Stepwise substitution of a nanobody against a MarR family transcriptional regulator

Target, a MarR family winged helix-turn-helix transcriptional regulator from Acetoanaerobium (possibly one domain of it): MTENAIKQISEAFGKRLKDTGVTRIQWIAMFYINKHEMISPRELSKIMNVQDSSATRLIERMEKEDLIEKIPSEKDKRVTFVKLTSKGNSLFKTLIPYGDEFNNELIEGIDEEELEVFERVLQKMIENISKKG
Starting binder, a nanobody: EVQLVESGGGLVQTGGSLRLSCTASGSILIFPAMGWYRQVPGTQYELVAGIFDGGTTRYEDSVKGRFTISRDNAKNTLYLQMNSLKPEDTGMYYCAGVIRRTTDQSWGQGTQVTVSS

Structure prediction before any mutation:
Amino acid sequence: MTENAIKQISEAFGKRLKDTGVTRIQWIAMFYINKHEMISPRELSKIMNVQDSSATRLIERMEKEDLIEKIPSEKDKRVTFVKLTSKGNSLFKTLIPYGDEFNNELIEGIDEEELEVFERVLQKMIENISKKG
Amino acid sequence: EVQLVESGGGLVQTGGSLRLSCTASGSILIFPAMGWYRQVPGTQYELVAGIFDGGTTRYEDSVKGRFTISRDNAKNTLYLQMNSLKPEDTGMYYCAGVIRRTTDQSWGQGTQVTVSS
């Protein structure tokens, strides 16, 4: 039930982006890269809950389109970060309203108290799985 | 290649109003998302207002209630109505549109807005 609901929500957001040149997964990547200013590919894959190989391919595609750039760590040159380019940043800022519009439609008619309860329930479920692992 | 040309900038006193226009050389419908950006010298570009071809809009917090973005598809023009202007609204204003099914944007050359005390 929960997995199917998440799939439907994800597909709906992807449909909203269909007229742009940005896929759902690319929009999500830009959101997290922007939020963290810069982030390692490994941390990005963890936050996005995707395999490292999938994150690598996504990053390569976005770099080819000049949406992100790689920056070596000053402390450890074996570590590379990604950040949005000027093109990527302006594109994401222009596309933020797609996320805002989708979120507003998603939560329409749901009380804030109900959303808070929902978030607490989800967090508790995650905690239960973490204790078991 | 659709080009964007801004107009309507100028000098205005605090509390005044201006209406910026952004006219496309072709159909504005190639832009599923458009926006107005501004830059105060020495700062980064910031999105002031954005609009989808579906009509949904977004505004930077500092301009909410004072600025209104709209588009007229028949005239291939994007507008920014700026009311209750403040000196901190001074800057170069740019129109931009995301090109349908690409990651590229078309940008205008900008129009200067100066708000005097």

Residues were numbered sequentially along each chain, so the nanobody numbers do not follow an antibody scheme. All structures and binding outcomes below were computed, not measured, and each effect on binding should be read as a prediction.

The site on the target combined a helical stretch from Lys87 to Glu101 with the loop residues Asp19 to Val22 and Leu67, and with Lys18 and Glu65 nearby. It offered greasy patches (Leu67, Leu91, Leu95, Ile96), an aromatic ring (Tyr98), and charges of both signs (Lys87 and Lys93; Asp19, Asp100 and Glu101). In the starting model, the third binder loop (CDR3) covered the target loop and the nearer part of the helix. Binder Arg100 formed a salt bridge with target Asp19, binder Asp104 formed one with target Lys87, and binder Val98 lay against target Leu91 and Thr94. The second loop (CDR2) reached the far end of the helix, where binder Arg58 paired with target Asp100. Substitutions were tried in steps, each on the best design so far, here called the incumbent.

1. The first step was F52G, in CDR2. Annotation for F52G: predicted to be strongly affinity-enhancing. Phe52 had packed against target Pro97, Tyr98 and Glu101, whereas Gly52 made only slight contact with Pro97. Elsewhere, binder Pro32 gained packing on target Tyr98, and binder Val98 gained packing on Leu95. A plausible reading is that removing the large ring let neighboring residues settle closer to the helix. F52G was carried forward.

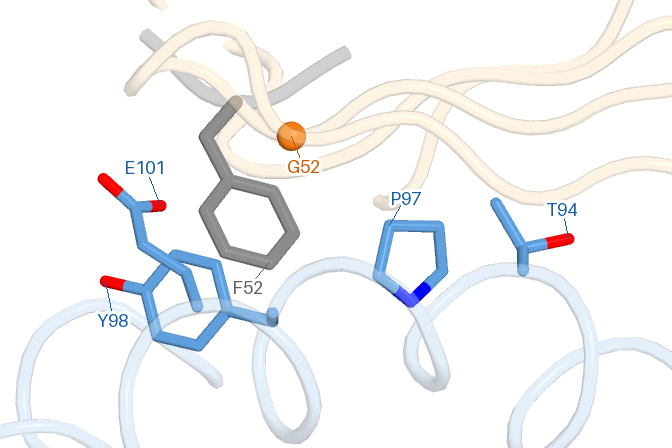
Close-up of F52G, with the old side chain in gray, the new one in orange, and target residues Thr94, Pro97, Tyr98 and Glu101 in blue. Throughout, dashed lines are the polar contacts of just the one model drawn; the description keeps to bonds found in a majority of the models.

2. The second step was R58T, also in CDR2. When placed in the incumbent, R58T was predicted to leave binding to the target about where it was. Arg58 had packed on target Ile96 and formed a salt bridge with Asp100. Thr58 kept the packing and replaced the salt bridge with a hydrogen bond to the same aspartate. Retaining a polar partner for Asp100 may have offset the lost charge. The incumbent was unchanged.

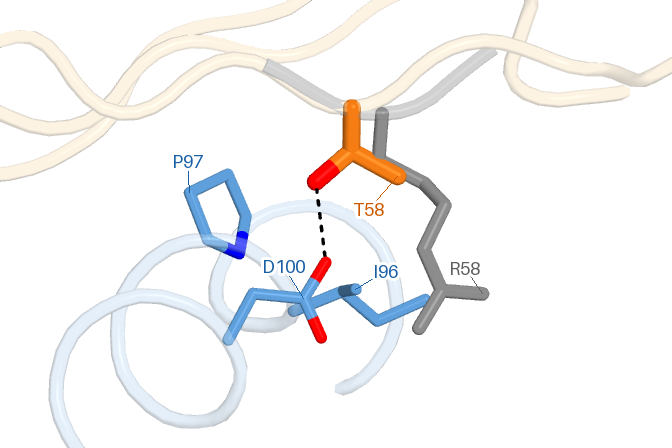
Close-up of R58T beside target residues Ile96, Pro97 and Asp100.

3. The third step joined P32Y in CDR1 to Q105A in CDR3. Introduced into this binder, P32Y/Q105A was predicted to be a severe setback for binding. Pro32 had packed on target Thr20 and Tyr98, and the Gln105 side chain had hydrogen-bonded to Ser90 and Thr94. The double variant could not be placed reliably on the target, so its new contacts are unknown. Alanine cannot form the side-chain hydrogen bonds of glutamine, which may have contributed, but the two substitutions were not separated. The incumbent stayed.

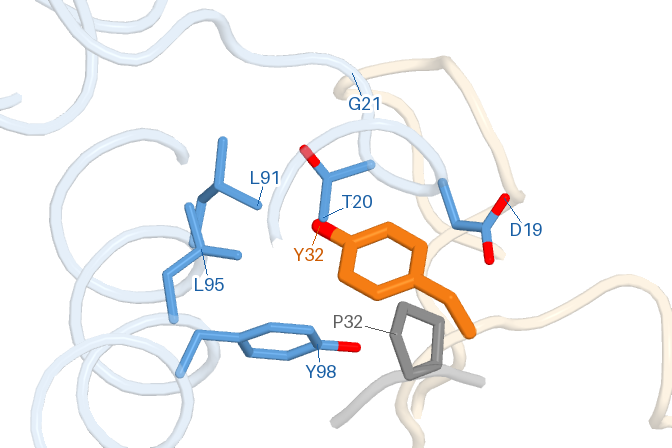
Close-up of P32Y, with target residues Asp19, Thr20, Gly21, Leu91, Leu95 and Tyr98.

4. The fourth step paired R58T with T103V, the latter in CDR3. All told, the R58T/T103V variant was predicted to bind the target about as strongly as the incumbent. Thr58 again packed on target Ile96 and hydrogen-bonded to Asp100, now also touching Pro97. Thr103 had packed on target Gly21, Leu67 and Leu91; Val103 kept all three and added Glu65. Valine is close to threonine in size, which probably explains how easily it fitted. The pair was not carried forward.

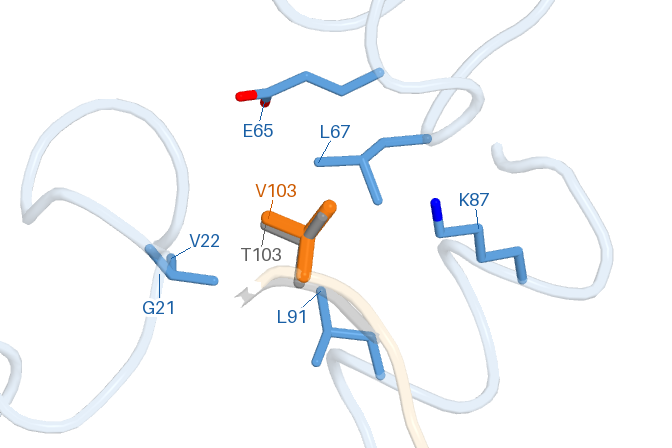
Close-up of T103V from the paired variant, with target residues Gly21, Val22, Glu65, Leu67, Lys87 and Leu91.

5. The fifth step was A33L, in CDR1. What A33L did, basically, was reduce predicted binding by a large margin. Ala33 had packed on target Thr94 and Leu95, and Leu33 added Tyr98 to these. Around it, however, binder Pro32 lost its packing on Tyr98, Val98 lost Leu95, and Gln105 lost its hydrogen bond to Thr94. New contacts from Arg58 to Pro97 and from Arg101 to Asp19 did not compensate. The bulk of leucine probably disturbed these neighbors. The incumbent stood.

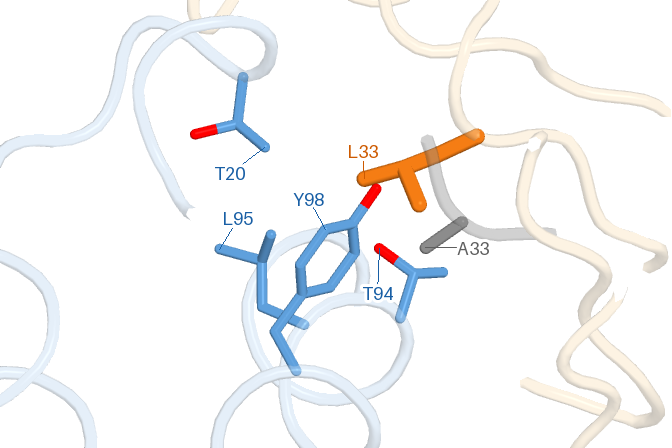
Close-up of A33L, with target residues Thr20, Thr94, Leu95 and Tyr98.

6. The sixth step tested T103V alone. Next to the incumbent, the T103V variant was predicted to bind the target about equally well. Val103 packed on target Gly21, Glu65, Leu67 and Leu91, as it had alongside R58T. Its hydrophobic side chain suited the two leucines, but the threonine it replaced had already touched both, which may be why little changed. The incumbent kept Thr103.

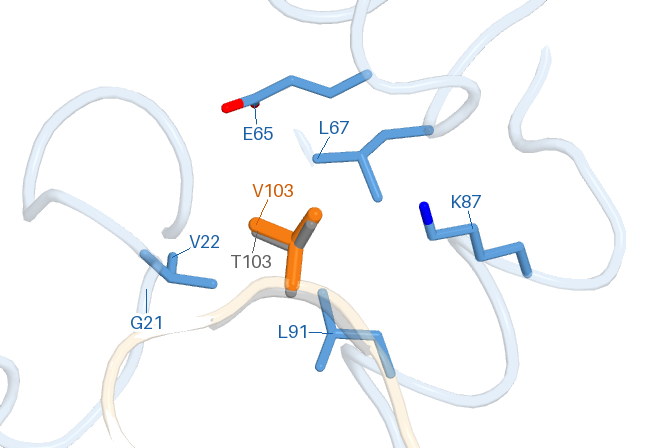
Close-up of T103V as a single substitution, with target residues Gly21, Val22, Glu65, Leu67, Lys87 and Leu91.

7. The seventh step added T102V to T103V, two neighbors in CDR3. Annotation for T102V/T103V: predicted to be strongly affinity-reducing. Thr102 had formed a backbone-to-backbone hydrogen bond with target Gly21; Val102 lost it and only grazed Thr20 and Gly21. Val103 no longer packed on Leu91, though its backbone now hydrogen-bonded to Lys87. Binder Asp104 kept packing on Lys87 but lost its salt bridge. Because T103V alone had been neutral, suspicion falls on T102V or on the combination. The incumbent was retained.

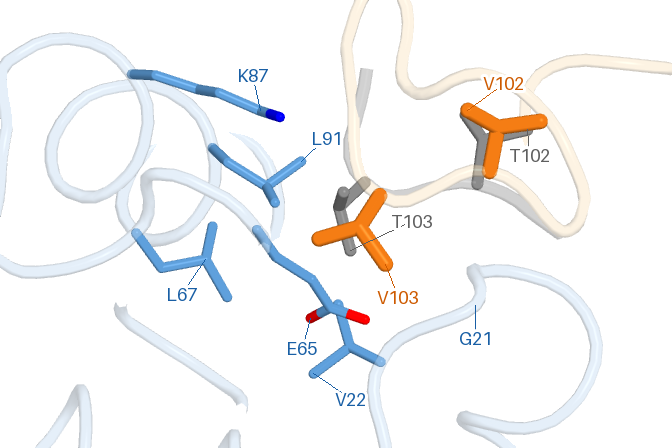
Close-up of T102V and T103V, with target residues Gly21, Val22, Glu65, Leu67, Lys87 and Leu91.

8. The eighth step combined G35S, at the end of CDR1, with T103I in CDR3. When placed in the incumbent, G35S/T103I was predicted to shift binding to the target very unfavorably. Gly35 had made only slight contact with target Thr94, while Thr103 had packed on Gly21, Leu67 and Leu91. The variant gave no dependable placement, so the contacts cannot explain the result. Both substitutions added bulk, a possible cause, but neither was tested alone. The incumbent remained.

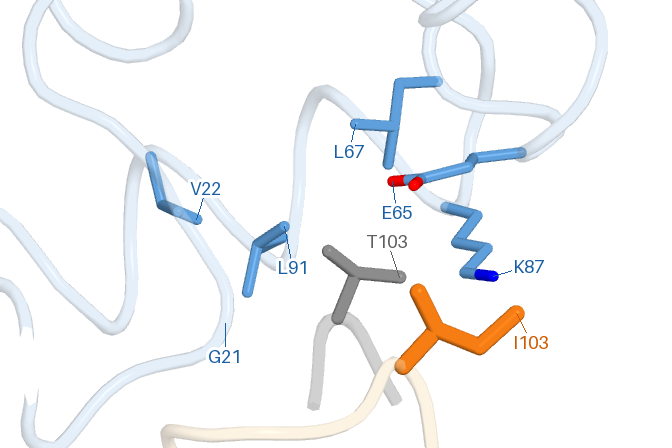
Close-up of T103I, laid onto the earlier design's pose, with target residues Gly21, Val22, Glu65, Leu67, Lys87 and Leu91.

9. The ninth step placed G50D and G52V together in CDR2. Introduced into this binder, G50D/G52V was predicted to be a large setback for binding. Both glycines had touched target Pro97 only lightly. Asp50 now packed on Thr94 and Pro97, Val52 packed on Pro97 and Tyr98, and binder Thr56 gained a hydrogen bond to Glu101. In exchange, Arg58 lost its salt bridge with Asp100, Pro32 lost Tyr98, and Val98 lost Leu95. The added side chains may have pushed these residues out of place, though the share of each is unknown. The incumbent was kept.

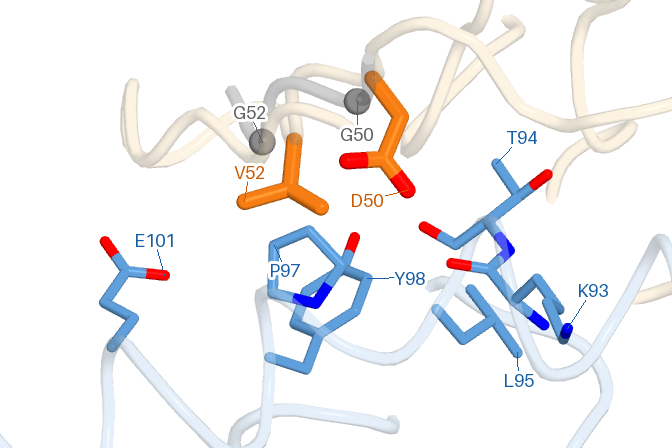
Close-up of G50D and G52V, with target residues Lys93, Thr94, Leu95, Pro97, Tyr98 and Glu101.

10. The tenth step paired G50N with G54N, again in CDR2. All told, the G50N/G54N variant was predicted to bind the target much more weakly. Asn50 packed on target Pro97, but Asn54 held no steady contact, where Gly54 had lightly touched Glu101. Binder Pro32 lost its packing on Tyr98, and Thr103 lost Gly21, while the Arg101 side chain gained a hydrogen bond to the backbone of Lys18. Extra bulk at position 50 is again a candidate cause, but the pair was not separated. The incumbent did not change.

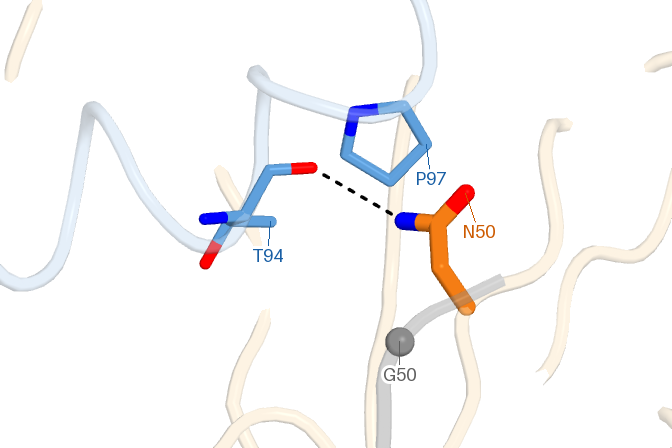
Close-up of G50N, with target residues Thr94 and Pro97.

11. The eleventh step was R100Y, in CDR3. What R100Y did, basically, was reduce predicted binding, by a clear but not extreme amount. Arg100 had both packed on target Asp19 and formed a salt bridge with it. Tyr100 kept the packing only, and a new hydrogen bond from the binder Arg101 side chain to the backbone of Lys18 did not make up the difference. Tyrosine carries no positive charge to pair with the aspartate, the likeliest reason for the loss. The incumbent retained Arg100.

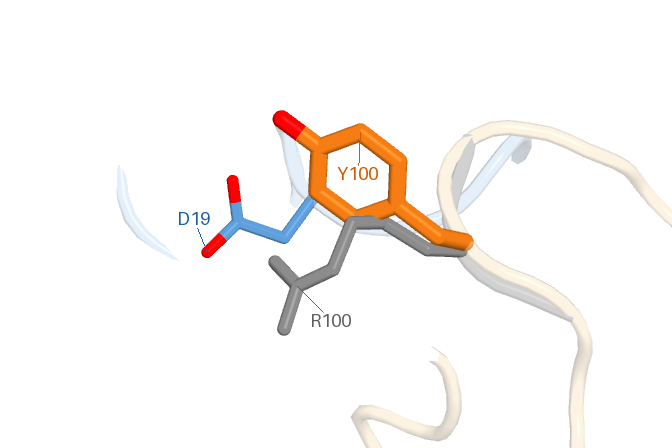
Close-up of R100Y, with target residue Asp19.

12. The twelfth step was M34Q, in CDR1. Next to the incumbent, the M34Q variant was predicted to bind the target about equally well. Met34 had only grazed target Thr94, and Gln34 did the same. With so little contact at this position, exchanging a greasy side chain for a polar one probably had little to act on. The incumbent stayed as it was.

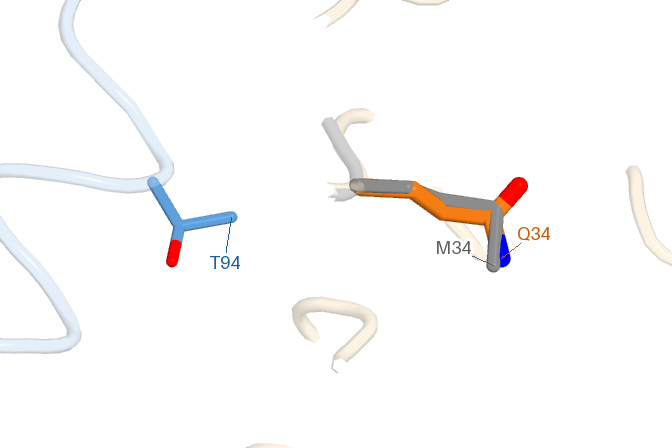
Close-up of M34Q, with target residue Thr94.

13. The thirteenth step joined V98N and R101E in CDR3. Annotation for V98N/R101E: predicted to be strongly affinity-reducing. Val98 had packed on target Leu91, Thr94 and Leu95; Asn98 lost Leu95, although its side chain hydrogen-bonded to the Leu91 backbone. Binder Glu101 kept the backbone pairing with target Asp19 but set a negative charge beside that acid. Nearby, Thr102 lost its backbone bond to Gly21. Like charges repel, which may account for part of the loss; the substitutions were not tested apart. The incumbent was unaltered.

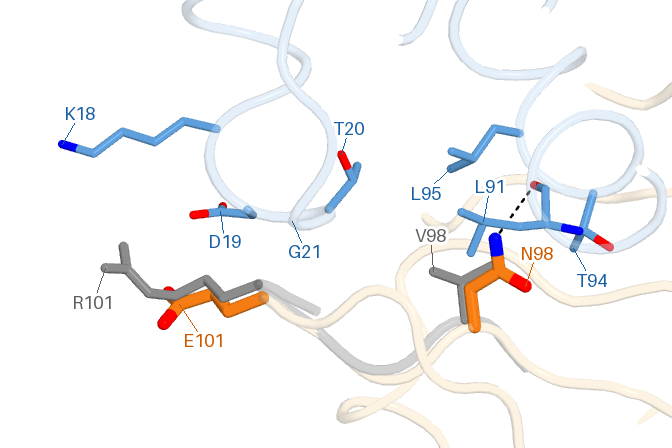
Close-up of V98N and R101E, with target residues Lys18, Asp19, Thr20, Gly21, Leu91, Thr94 and Leu95.

14. The fourteenth step combined I51V in CDR2 with D104E in CDR3. When placed in the incumbent, I51V/D104E was predicted to leave binding to the target roughly where it was. Ile51 and Val51 alike only brushed target Pro97, and Glu104 preserved the salt bridge that Asp104 had formed with Lys87. Both substitutions conserved the character of the side chain, which fits the small effect. The pair was not adopted.

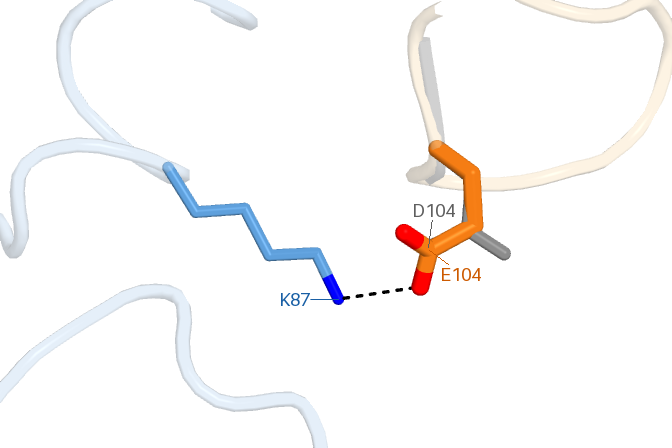
Close-up of D104E, with target residue Lys87.

15. The fifteenth step placed G52N in CDR2 together with T103V in CDR3. Introduced into this binder, G52N/T103V was predicted to be an improvement for binding. Gly52 had barely met target Pro97; Asn52 packed on Pro97 and Tyr98 and hydrogen-bonded to Glu101. Val103 packed on Glu65, Leu67 and Leu91. Binder Thr56 gained Pro97 and Arg101 gained a salt bridge with Asp19, while Pro32 lost its packing on Tyr98. As T103V alone had been neutral, the gain points to Asn52, whose polar side chain suits Glu101, or to the pairing. Both substitutions were carried forward.

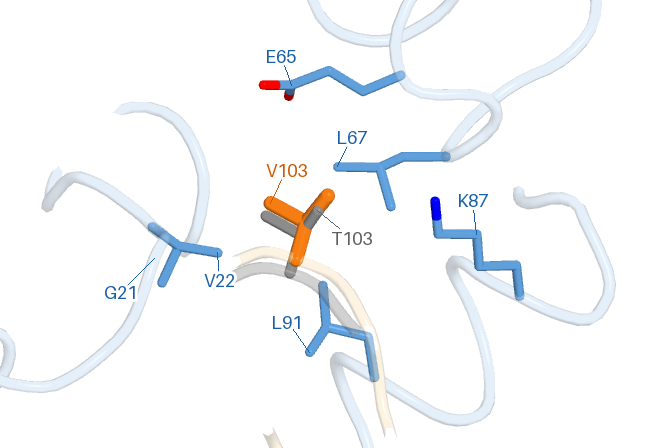
Close-up of T103V from the pair with G52N, with target residues Gly21, Val22, Glu65, Leu67, Lys87 and Leu91.

16. The sixteenth step was V98T, in CDR3. All told, the V98T variant was predicted to bind the target more weakly. Thr98 packed on the same target residues as Val98: Leu91, Thr94 and Leu95. Binder Gln105 gained packing on Leu91, but its side chain lost a hydrogen bond to the Ser90 backbone. Threonine is nearly the size of valine but more polar, and so probably less suited to the leucines. The incumbent kept Val98.

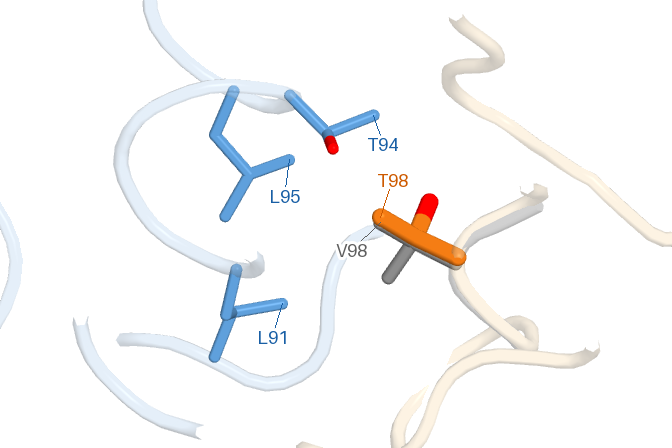
Close-up of V98T, with target residues Leu91, Thr94 and Leu95.

17. The seventeenth step joined P32L in CDR1 to G54D in CDR2. What P32L/G54D did, basically, was reduce predicted binding by a large margin. Pro32 had packed on target Asp19 and Thr20, with its backbone hydrogen-bonded to Tyr98, and Gly54 had lightly touched Glu101. No trustworthy placement emerged for the variant, so the contacts leave the cause open. An added aspartate near Glu101 would bring like charges together, one possible factor. The incumbent of step 15 therefore stood as the overall best.

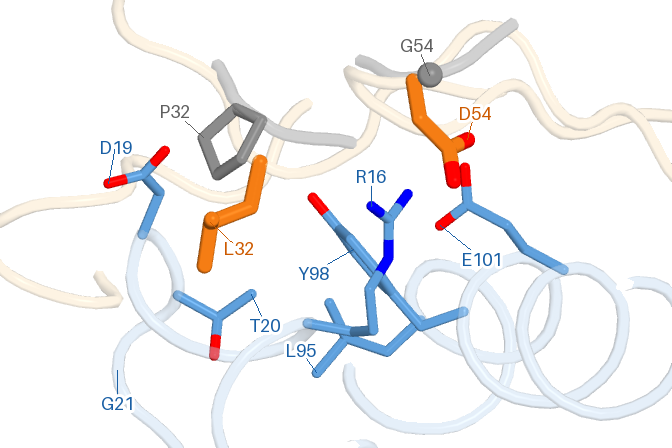
Close-up of P32L and G54D, laid onto the earlier design's pose, with target residues Arg16, Asp19, Thr20, Gly21, Leu95, Tyr98 and Glu101.

The best design differed from the starting nanobody by F52N and T103V, and was predicted to bind far more strongly than it.

Final binder: EVQLVESGGGLVQTGGSLRLSCTASGSILIFPAMGWYRQVPGTQYELVAGINDGGTTRYEDSVKGRFTISRDNAKNTLYLQMNSLKPEDTGMYYCAGVIRRTVDQSWGQGTQVTVSS

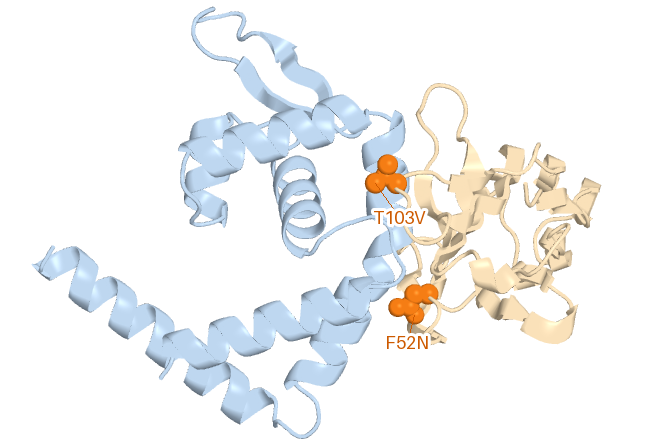
The whole final complex, with the target in pale blue, the binder in pale orange, and the side chains that differ from the start as orange spheres.

What this target wants from a binder

The predictions favored a CDR3 that matched the target's charges and greasy patches in turn. At binder position 100, arginine served target Asp19 better than tyrosine did. Position 101 also appeared to favor arginine, although glutamate was tried there only alongside V98N. Position 104 called for an acid opposite Lys87, with aspartate and glutamate seemingly interchangeable. Position 98 favored valine against Leu91, Thr94 and Leu95, since threonine alone weakened predicted binding. Position 103 accepted threonine or valine beside Leu67 and Leu91; isoleucine failed only in company with G35S, so its own effect is unresolved. Keeping Thr102, with its backbone bond to Gly21, and Gln105, with its polar contacts to Ser90 and Thr94, seemed prudent, though both were changed only in pairs.

Facing the far end of the helix, position 52 did not favor a large aromatic ring: glycine was predicted to be much better than phenylalanine, and asparagine, which could reach Glu101, came with a further gain. Position 58 needed a polar side chain for Asp100, and either arginine or threonine sufficed.

Small residues were favored where the binder ran close to the target. Leucine at position 33 was costly by itself. Replacing Pro32, or the glycines at 35, 50 and 54, accompanied large predicted losses, but always within pairs, so these positions merit caution rather than a firm rule. Position 34, by contrast, was tolerant. Overall, the predictions favored adding a side chain only where it gained a suitable partner without dislodging its neighbors, and avoiding new negative charge near Asp19 and Glu101.